User: The target is a bacterial HIT domain-containing protein.

Target: MSAHEHVAANELAFAVRDANPVTPGHSLVIPRREVATWFEATPEEQVAIMALVTEVKDGLEAELHPDGWNVGINVGAAGGQTVFHLHVHLIPRFHGDSAQPGGDLRGPIPGRGHHPPAG

Starting minibinder: MDEEEAKYFQSLQGMSQLARGLDIPISPEELNAAAQQIMQENYDDEDAILVAFAEYLIENYGDLEGFRERFEAFVEENPRFAFLREVLERYQ

Predicted complex (target, then binder):
Amino acid sequence: MSAHEHVAANELAFAVRDANPVTPGHSLVIPRREVATWFEATPEEQVAIMALVTEVKDGLEAELHPDGWNVGINVGAAGGQTVFHLHVHLIPRFHGDSAQPGGDLRGPIPGRGHHPPAG
Amino acid sequence: MDEEEAKYFQSLQGMSQLARGLDIPISPEELNAAAQQIMQENYDDEDAILVAFAEYLIENYGDLEGFRERFEAFVEENPRFAFLREVLERYQ
Repeated sequence: MSAHEHVAANELAFAVRDANPVTPGHSLVIPRREVATWFEATPEEQVAIMALVTEVKDGLEAELHPDGWNVGINVGAAGGQTVFHLHVHLIPRFHGDSAQPGGDLRGPIPGRGHHPPAG
Repeated sequence: MDEEEAKYFQSLQGMSQLARGLDIPISPEELNAAAQQIMQENYDDEDAILVAFAEYLIENYGDLEGFRERFEAFVEENPRFAFLREVLERYQ
């Protein structure tokens, strides 16, 4: 892993590129205070994080022109959190970037995220 | 803004990637505690942090079935971590 500069920051949060991006521009928005989960962040931190998500998204929109986005947070071990310093994923999406339609927020549990055909 | 906070978080990501890649049943609480201790001793050297964490995993989880095979497969698939192969050859 190489050290990287902030891609953006504000008073309470900073953003970096994910070291193992799932798509080009995959970014993480992180509070400056070491807080484990979204629900332990103060309302002011939550606002600052989401404001920064929007700022990073606007920059990525201009640079990469993605076709869509995922914004998500893993909270707790059962939710897939493995680093206990809160980080919000901002993932640019591009048509064809998944061989399967399981790249959405319904699919965190394998085998449970499908949308069956009508019937 | 302070680049140290980005380096700290990215070191946590590297350790998490290693533990997950080896399918280690380490809790997030244990991972965080080990990471804090290791990074205090190896603050400015990311490779040393990963070496120390690999040694921790070998010491505490090295007898898990398939551990060596998963370790070798992980470093083969992730050239970034290839230097850790030498750690597997050494035990304390």

Model: All structures and outcomes here are computed predictions, with nothing measured in a lab.

User: What happens when the binder changes Ala6 to Arg, Phe9 to Arg and Ser16 to Asn?

Model: These sit in helix 1, with unknown contacts because the starting binder cannot be placed reliably on the target. Predicted binding is weaker. The variant's placement is also uncertain, leaving no structural explanation, and the start remains the working design.

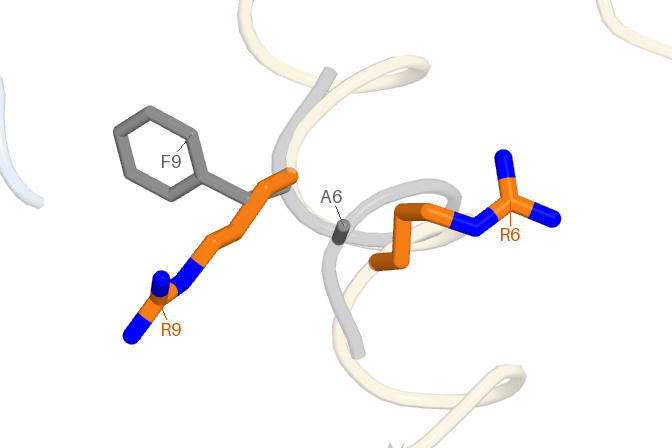
Phe9 to Arg and Ala6 to Arg are overlaid, old side chains gray and new orange, with no target residues (otherwise blue) in range. Throughout, dashed lines are the polar contacts of just the one model drawn; some don't hold up in repeat predictions, and the text doesn't count them.

User: And Phe9 to Tyr with Arg80 to Ala?

Model: Arg80 lies in a binder loop and, like Phe9, has no known partner. The pair ranks lower and is dropped, with no trustworthy contacts to show why.

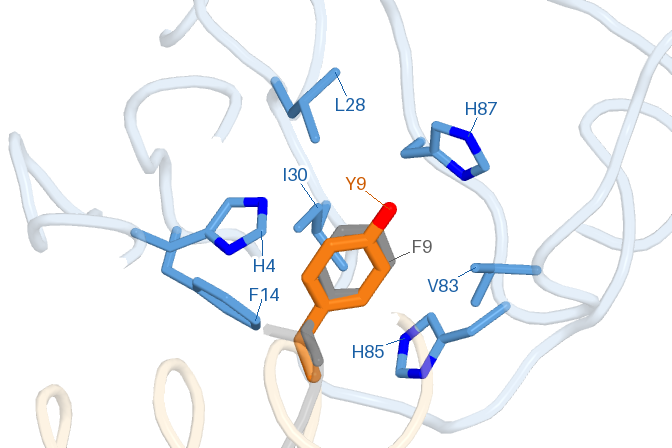
Phe9 to Tyr appears near target Leu28, Ile30, Val83 and His85.

User: What about Phe9 to Leu with Glu46 to Lys?

Model: Glu46, in helix 3, also has unknown contacts. This trial is predicted to be damaging. Docking stays too uncertain to interpret, and the start stands.

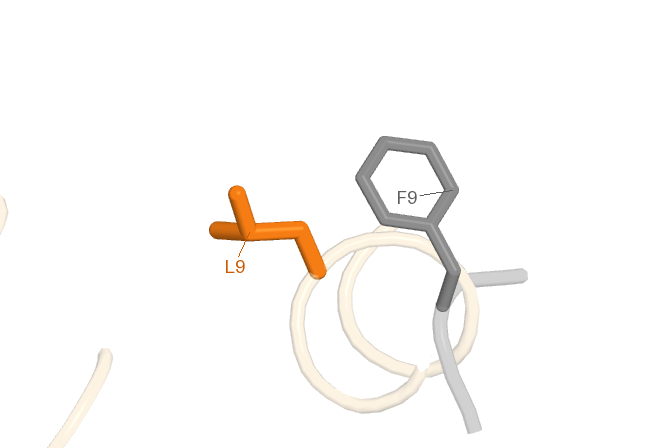
Phe9 to Leu is overlaid, with no target residue nearby.

User: Met1 to Ser and Gln36 to Arg?

Model: One begins the chain and the other sits in helix 2, neither with a known partner. The result is expected to be a stronger binder and becomes the working design. It now docks convincingly, with Arg36 forming a salt bridge to target Glu34. Ser1 makes no consistent contact, so the charge pair is the likelier cause, though neither change is tested alone.

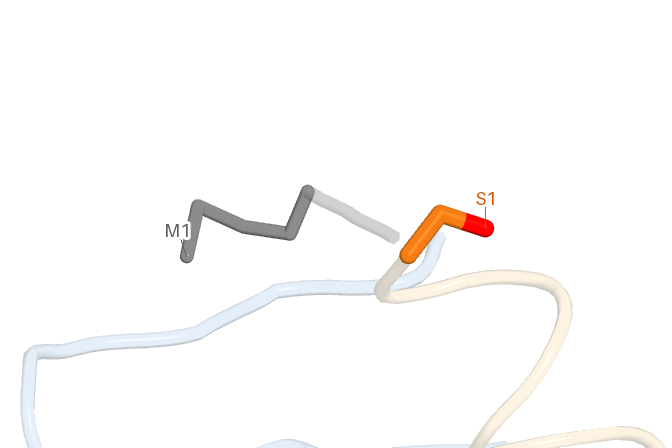
Met1 to Ser is overlaid, with no target residue close enough to draw.

User: How do Tyr8 to Phe and Gln13 to Arg fare?

Model: In helix 1, Tyr8 grazes target Glu34 and Gln13 rests against target Val83. Predicted binding is essentially unchanged, and neither is kept. Phe8 packs against Glu34, while Arg13 retains Val83 and adds a salt bridge to target Asp18. These extra contacts bring no evident benefit.

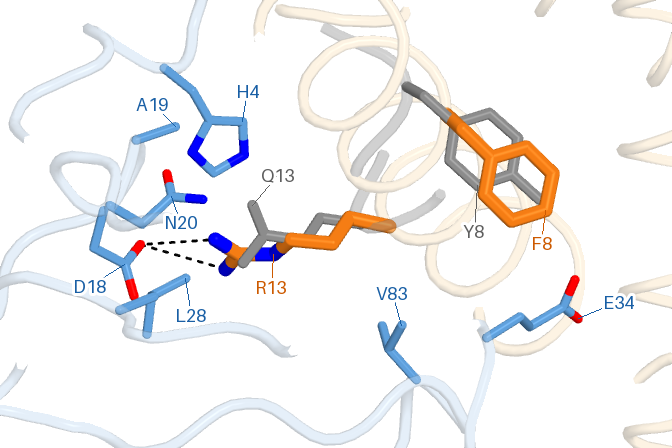
Gln13 to Arg and Tyr8 to Phe appear with target Asp18, Glu34 and Val83.

User: Gln17 to Glu with Leu31 to Gln?

Model: Gln17 in helix 1 brushes target Asn20, as Leu31 in helix 2 does target Thr82. Predicted binding is improved, so both carry forward. Glu17 still only skims Asn20, but Gln31 hydrogen-bonds to the Thr82 backbone and lies against target Phe84. Its amide may satisfy a polar group that leucine cannot. Elsewhere, binder Tyr8 gains contact with target His85 while Phe9 loses it.

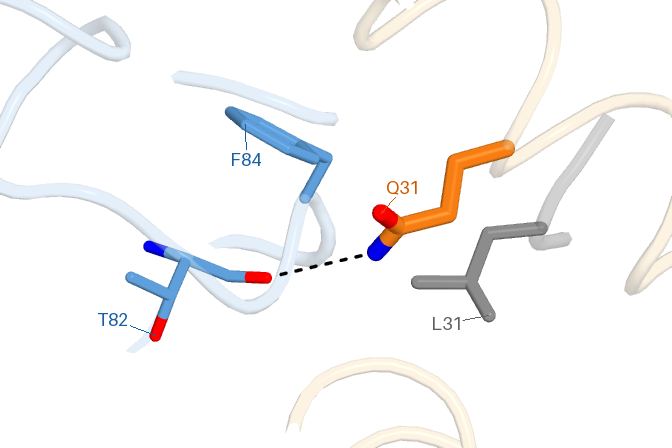
Leu31 to Gln is shown beside target Thr82 and Phe84.

User: What follows from Glu5 to Arg and Pro28 to Leu?

Model: Glu5 in helix 1 touches target Phe14 and pairs with target Arg32; Pro28 in helix 2 meets target Phe84. The variant ranks lower and is set aside. Leu28 adds contact with target Thr82, but Arg5 puts positive charge beside Arg32, probably turning attraction into repulsion.

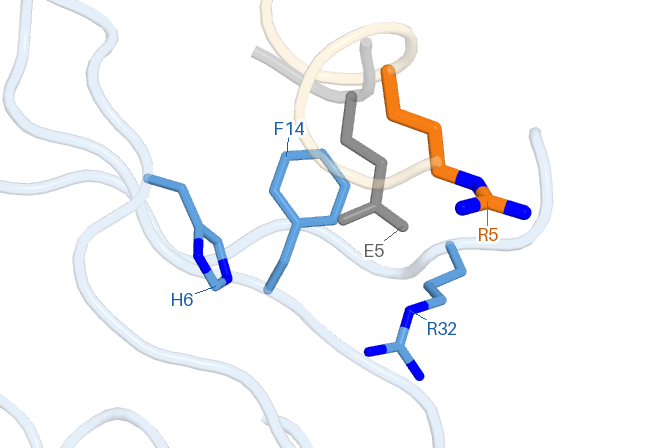
Glu5 to Arg appears with target His6, Phe14 and Arg32.

User: And Glu5 to Thr with Leu12 to Trp?

Model: Glu5 holds that salt bridge, and Leu12, further along helix 1, nestles against target Val83 and His85. Predicted binding is much weaker, so neither stays. Reliable docking disappears, perhaps through the lost charge, crowding by tryptophan, or both.

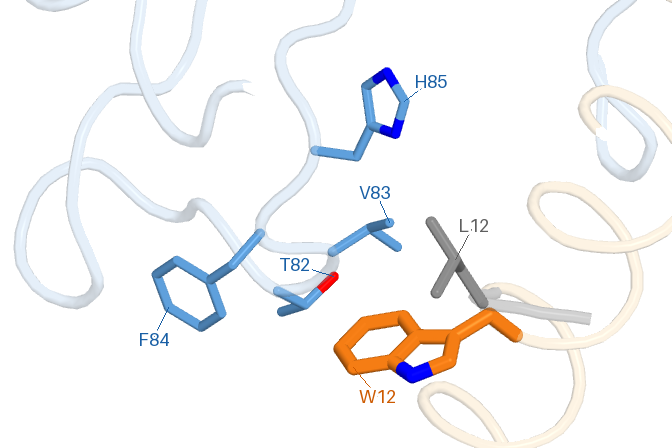
Leu12 to Trp is shown with target Thr82 through His85.

User: Tyr8 to Leu and Pro28 to Phe?

Model: Tyr8 packs against and hydrogen-bonds to target His85, while Pro28 meets target Phe84. This is expected to be a weaker binder and is discarded. Phe28 additionally reaches target Ala77 and Gln81, but Leu8 has no stable partner and binder Leu12 loses target Val83. Those losses may outweigh the added packing.

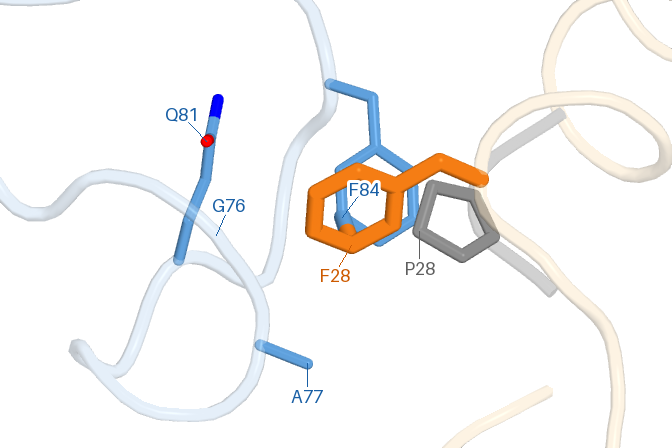
Pro28 to Phe appears among target Ala77, Gln81 and Phe84.

User: What about Ala6 to Asp with Leu12 to Ala?

Model: Ala6 contacts target His4, and Leu12 covers target Val83 and His85. Predicted binding is sharply reduced, leaving the working design as it is. The variant cannot be docked confidently. Alanine may be too short at position 12, though the new charge could also contribute.

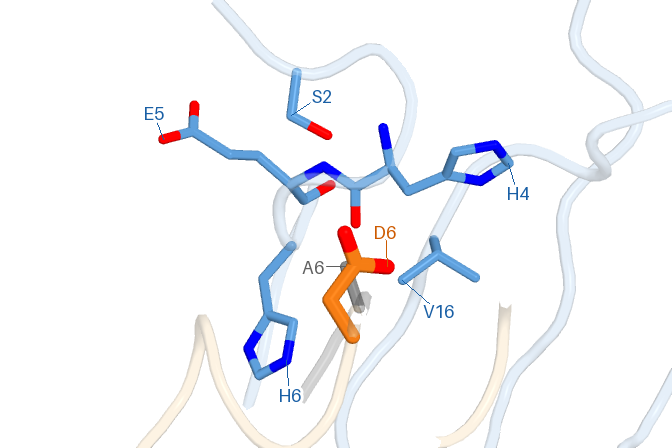
Ala6 to Asp is shown near target His4, Glu5 and Val16.

User: Asp2 to Thr and Lys7 to Phe?

Model: In helix 1, Asp2 touches and hydrogen-bonds to target His6, while Lys7 has no regular partner. The pair is predicted to be advantageous and joins the working design. Thr2 keeps the packing without the hydrogen bond, and Phe7 reaches target Met1. Added nonpolar contact may help, but other contacts shift too: target His85 trades binder Tyr8 for Phe9.

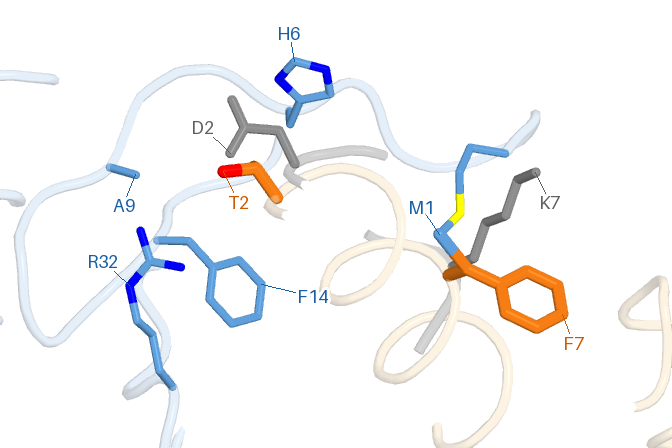
Asp2 to Thr and Lys7 to Phe appear with target Met1 and His6.

User: How about Glu17 to Asp with Arg20 to Pro?

Model: Glu17 lightly touches target Asn20, and Arg20, also in helix 1, leans on target Thr82. Predicted binding is reduced, and both are dropped. Asp17 gains a hydrogen bond to Asn20, but Pro20 loses Thr82. Proline lacks a backbone amide hydrogen and may also disturb the helix.

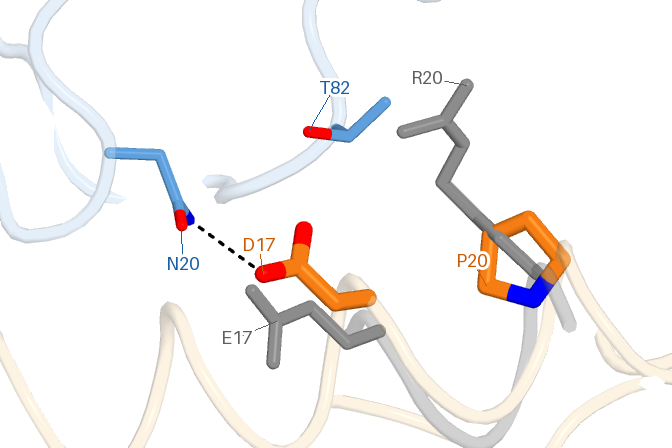
Glu17 to Asp and Arg20 to Pro are shown with target Asn20 and Thr82.

User: Leu12 to Arg and Ser16 to Ala?

Model: Leu12 sits against target Val83 and His85; Ser16 hydrogen-bonds to the backbone of target Thr82. This trial ranks higher, and both are kept. Arg12 retains Val83, plausibly through its long hydrocarbon stem, while helix-favoring Ala16 fits against Thr82 and Val83. Binder Tyr8 regains His85, and binder Asn32 hydrogen-bonds to target Glu34. Either change could be responsible.

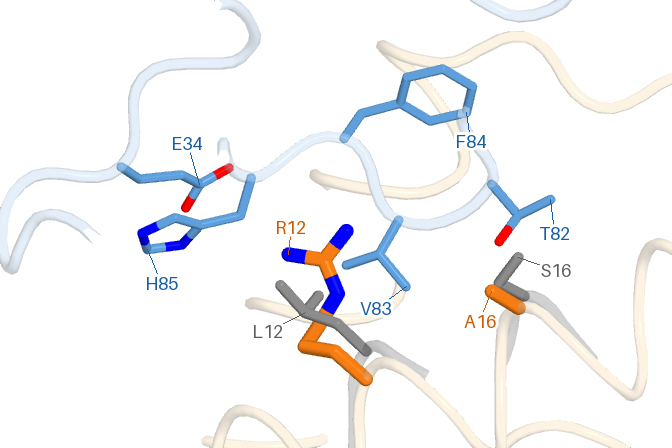
Leu12 to Arg and Ser16 to Ala appear with target Glu34 and Thr82 through His85.

User: And Ala6 to Trp with Pro28 to Ile?

Model: Ala6 just reaches target Val16, and Pro28 rests on target Phe84. The combination is predicted to be very damaging and is not kept. Trp6 contacts target His4 and Val16, and Ile28 retains Phe84, but binder Phe9, Arg12 and Asn32 each lose a contact. The added bulk may displace the helices.

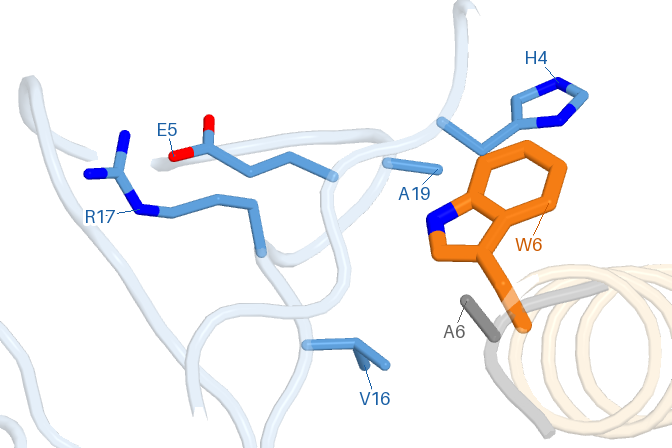
Ala6 to Trp is shown near target His4 and Val16.

User: Gln10 to Lys, Leu18 to Ile and Arg20 to Gln?

Model: Within helix 1, Gln10 grazes target Ala19, Leu18 has no persistent target contact, and Arg20 lies against target Thr82. Predicted binding is stronger, so all three carry forward. Lys10 and Ile18 lack stable target partners and Gln20 only brushes Thr82, so these contacts do not explain the gain.

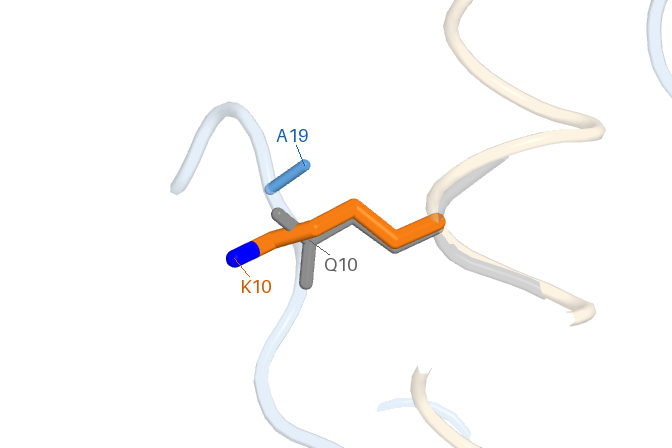
Gln10 to Lys appears beside target Ala19.

User: What about Arg12 to Val with Pro28 to Ile?

Model: Arg12 now forms a salt bridge with target Glu34 besides touching target Val83; Pro28 still meets target Phe84. The variant ranks far lower and is discarded. Val12 loses the bridge and scarcely reaches Val83. Ile28 keeps Phe84, but binder Gln31 loses it. Valine may be too short, yet Ile28 features in both this and an earlier large drop, so either could be at fault.

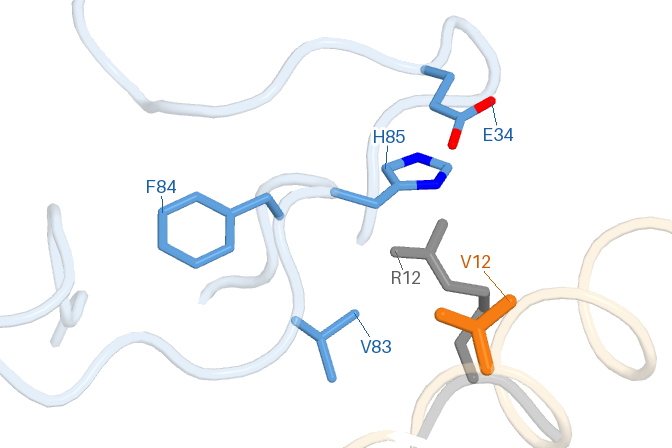
Arg12 to Val is shown with target Glu34, Val83, Phe84 and His85.

User: Which design ranks highest overall, and what does this target want?

Model: The working design after the changes at positions 10, 18 and 20 leads, with far stronger predicted binding than the start: STEEEAFYFKSRQGMAEIAQGLDIPISPEEQNAAARQIMQENYDDEDAILVAFAEYLIENYGDLEGFRERFEAFVEENPRFAFLREVLERYQ

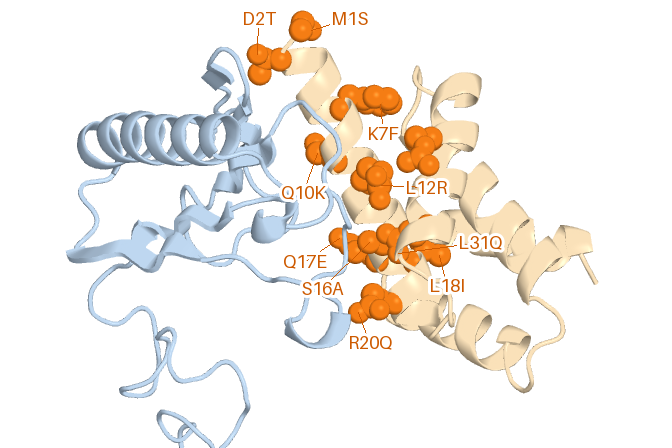
The final complex shows the target in pale blue and the binder in pale orange, with side chains that differ from the start as orange spheres.

The predictions favor two helices covering the target loop from Thr82 to His85. Helix 1 supplies aromatics: Phe9 against target Leu28, Ile30, Val83, His85 and His87, and Tyr8 hydrogen-bonding to His85. Long Arg12 and small Ala16 meet Val83. From helix 2, compact Pro28 and the amides Gln31 and Asn32 gather on target Phe84.

Complementary polar groups are favored around this core: binder Glu5 for target Arg32, Glu17 for target Asn20, and Arg12, Asn32 and Arg36 for target Glu34.

The predictions disfavor replacing binder Glu5, Phe9 or Pro28, and placing Asp or Trp at position 6, Leu at 8, Trp, Ala or Val at 12, or Pro at 20. Every trial combines changes, so each single-position preference remains an inference.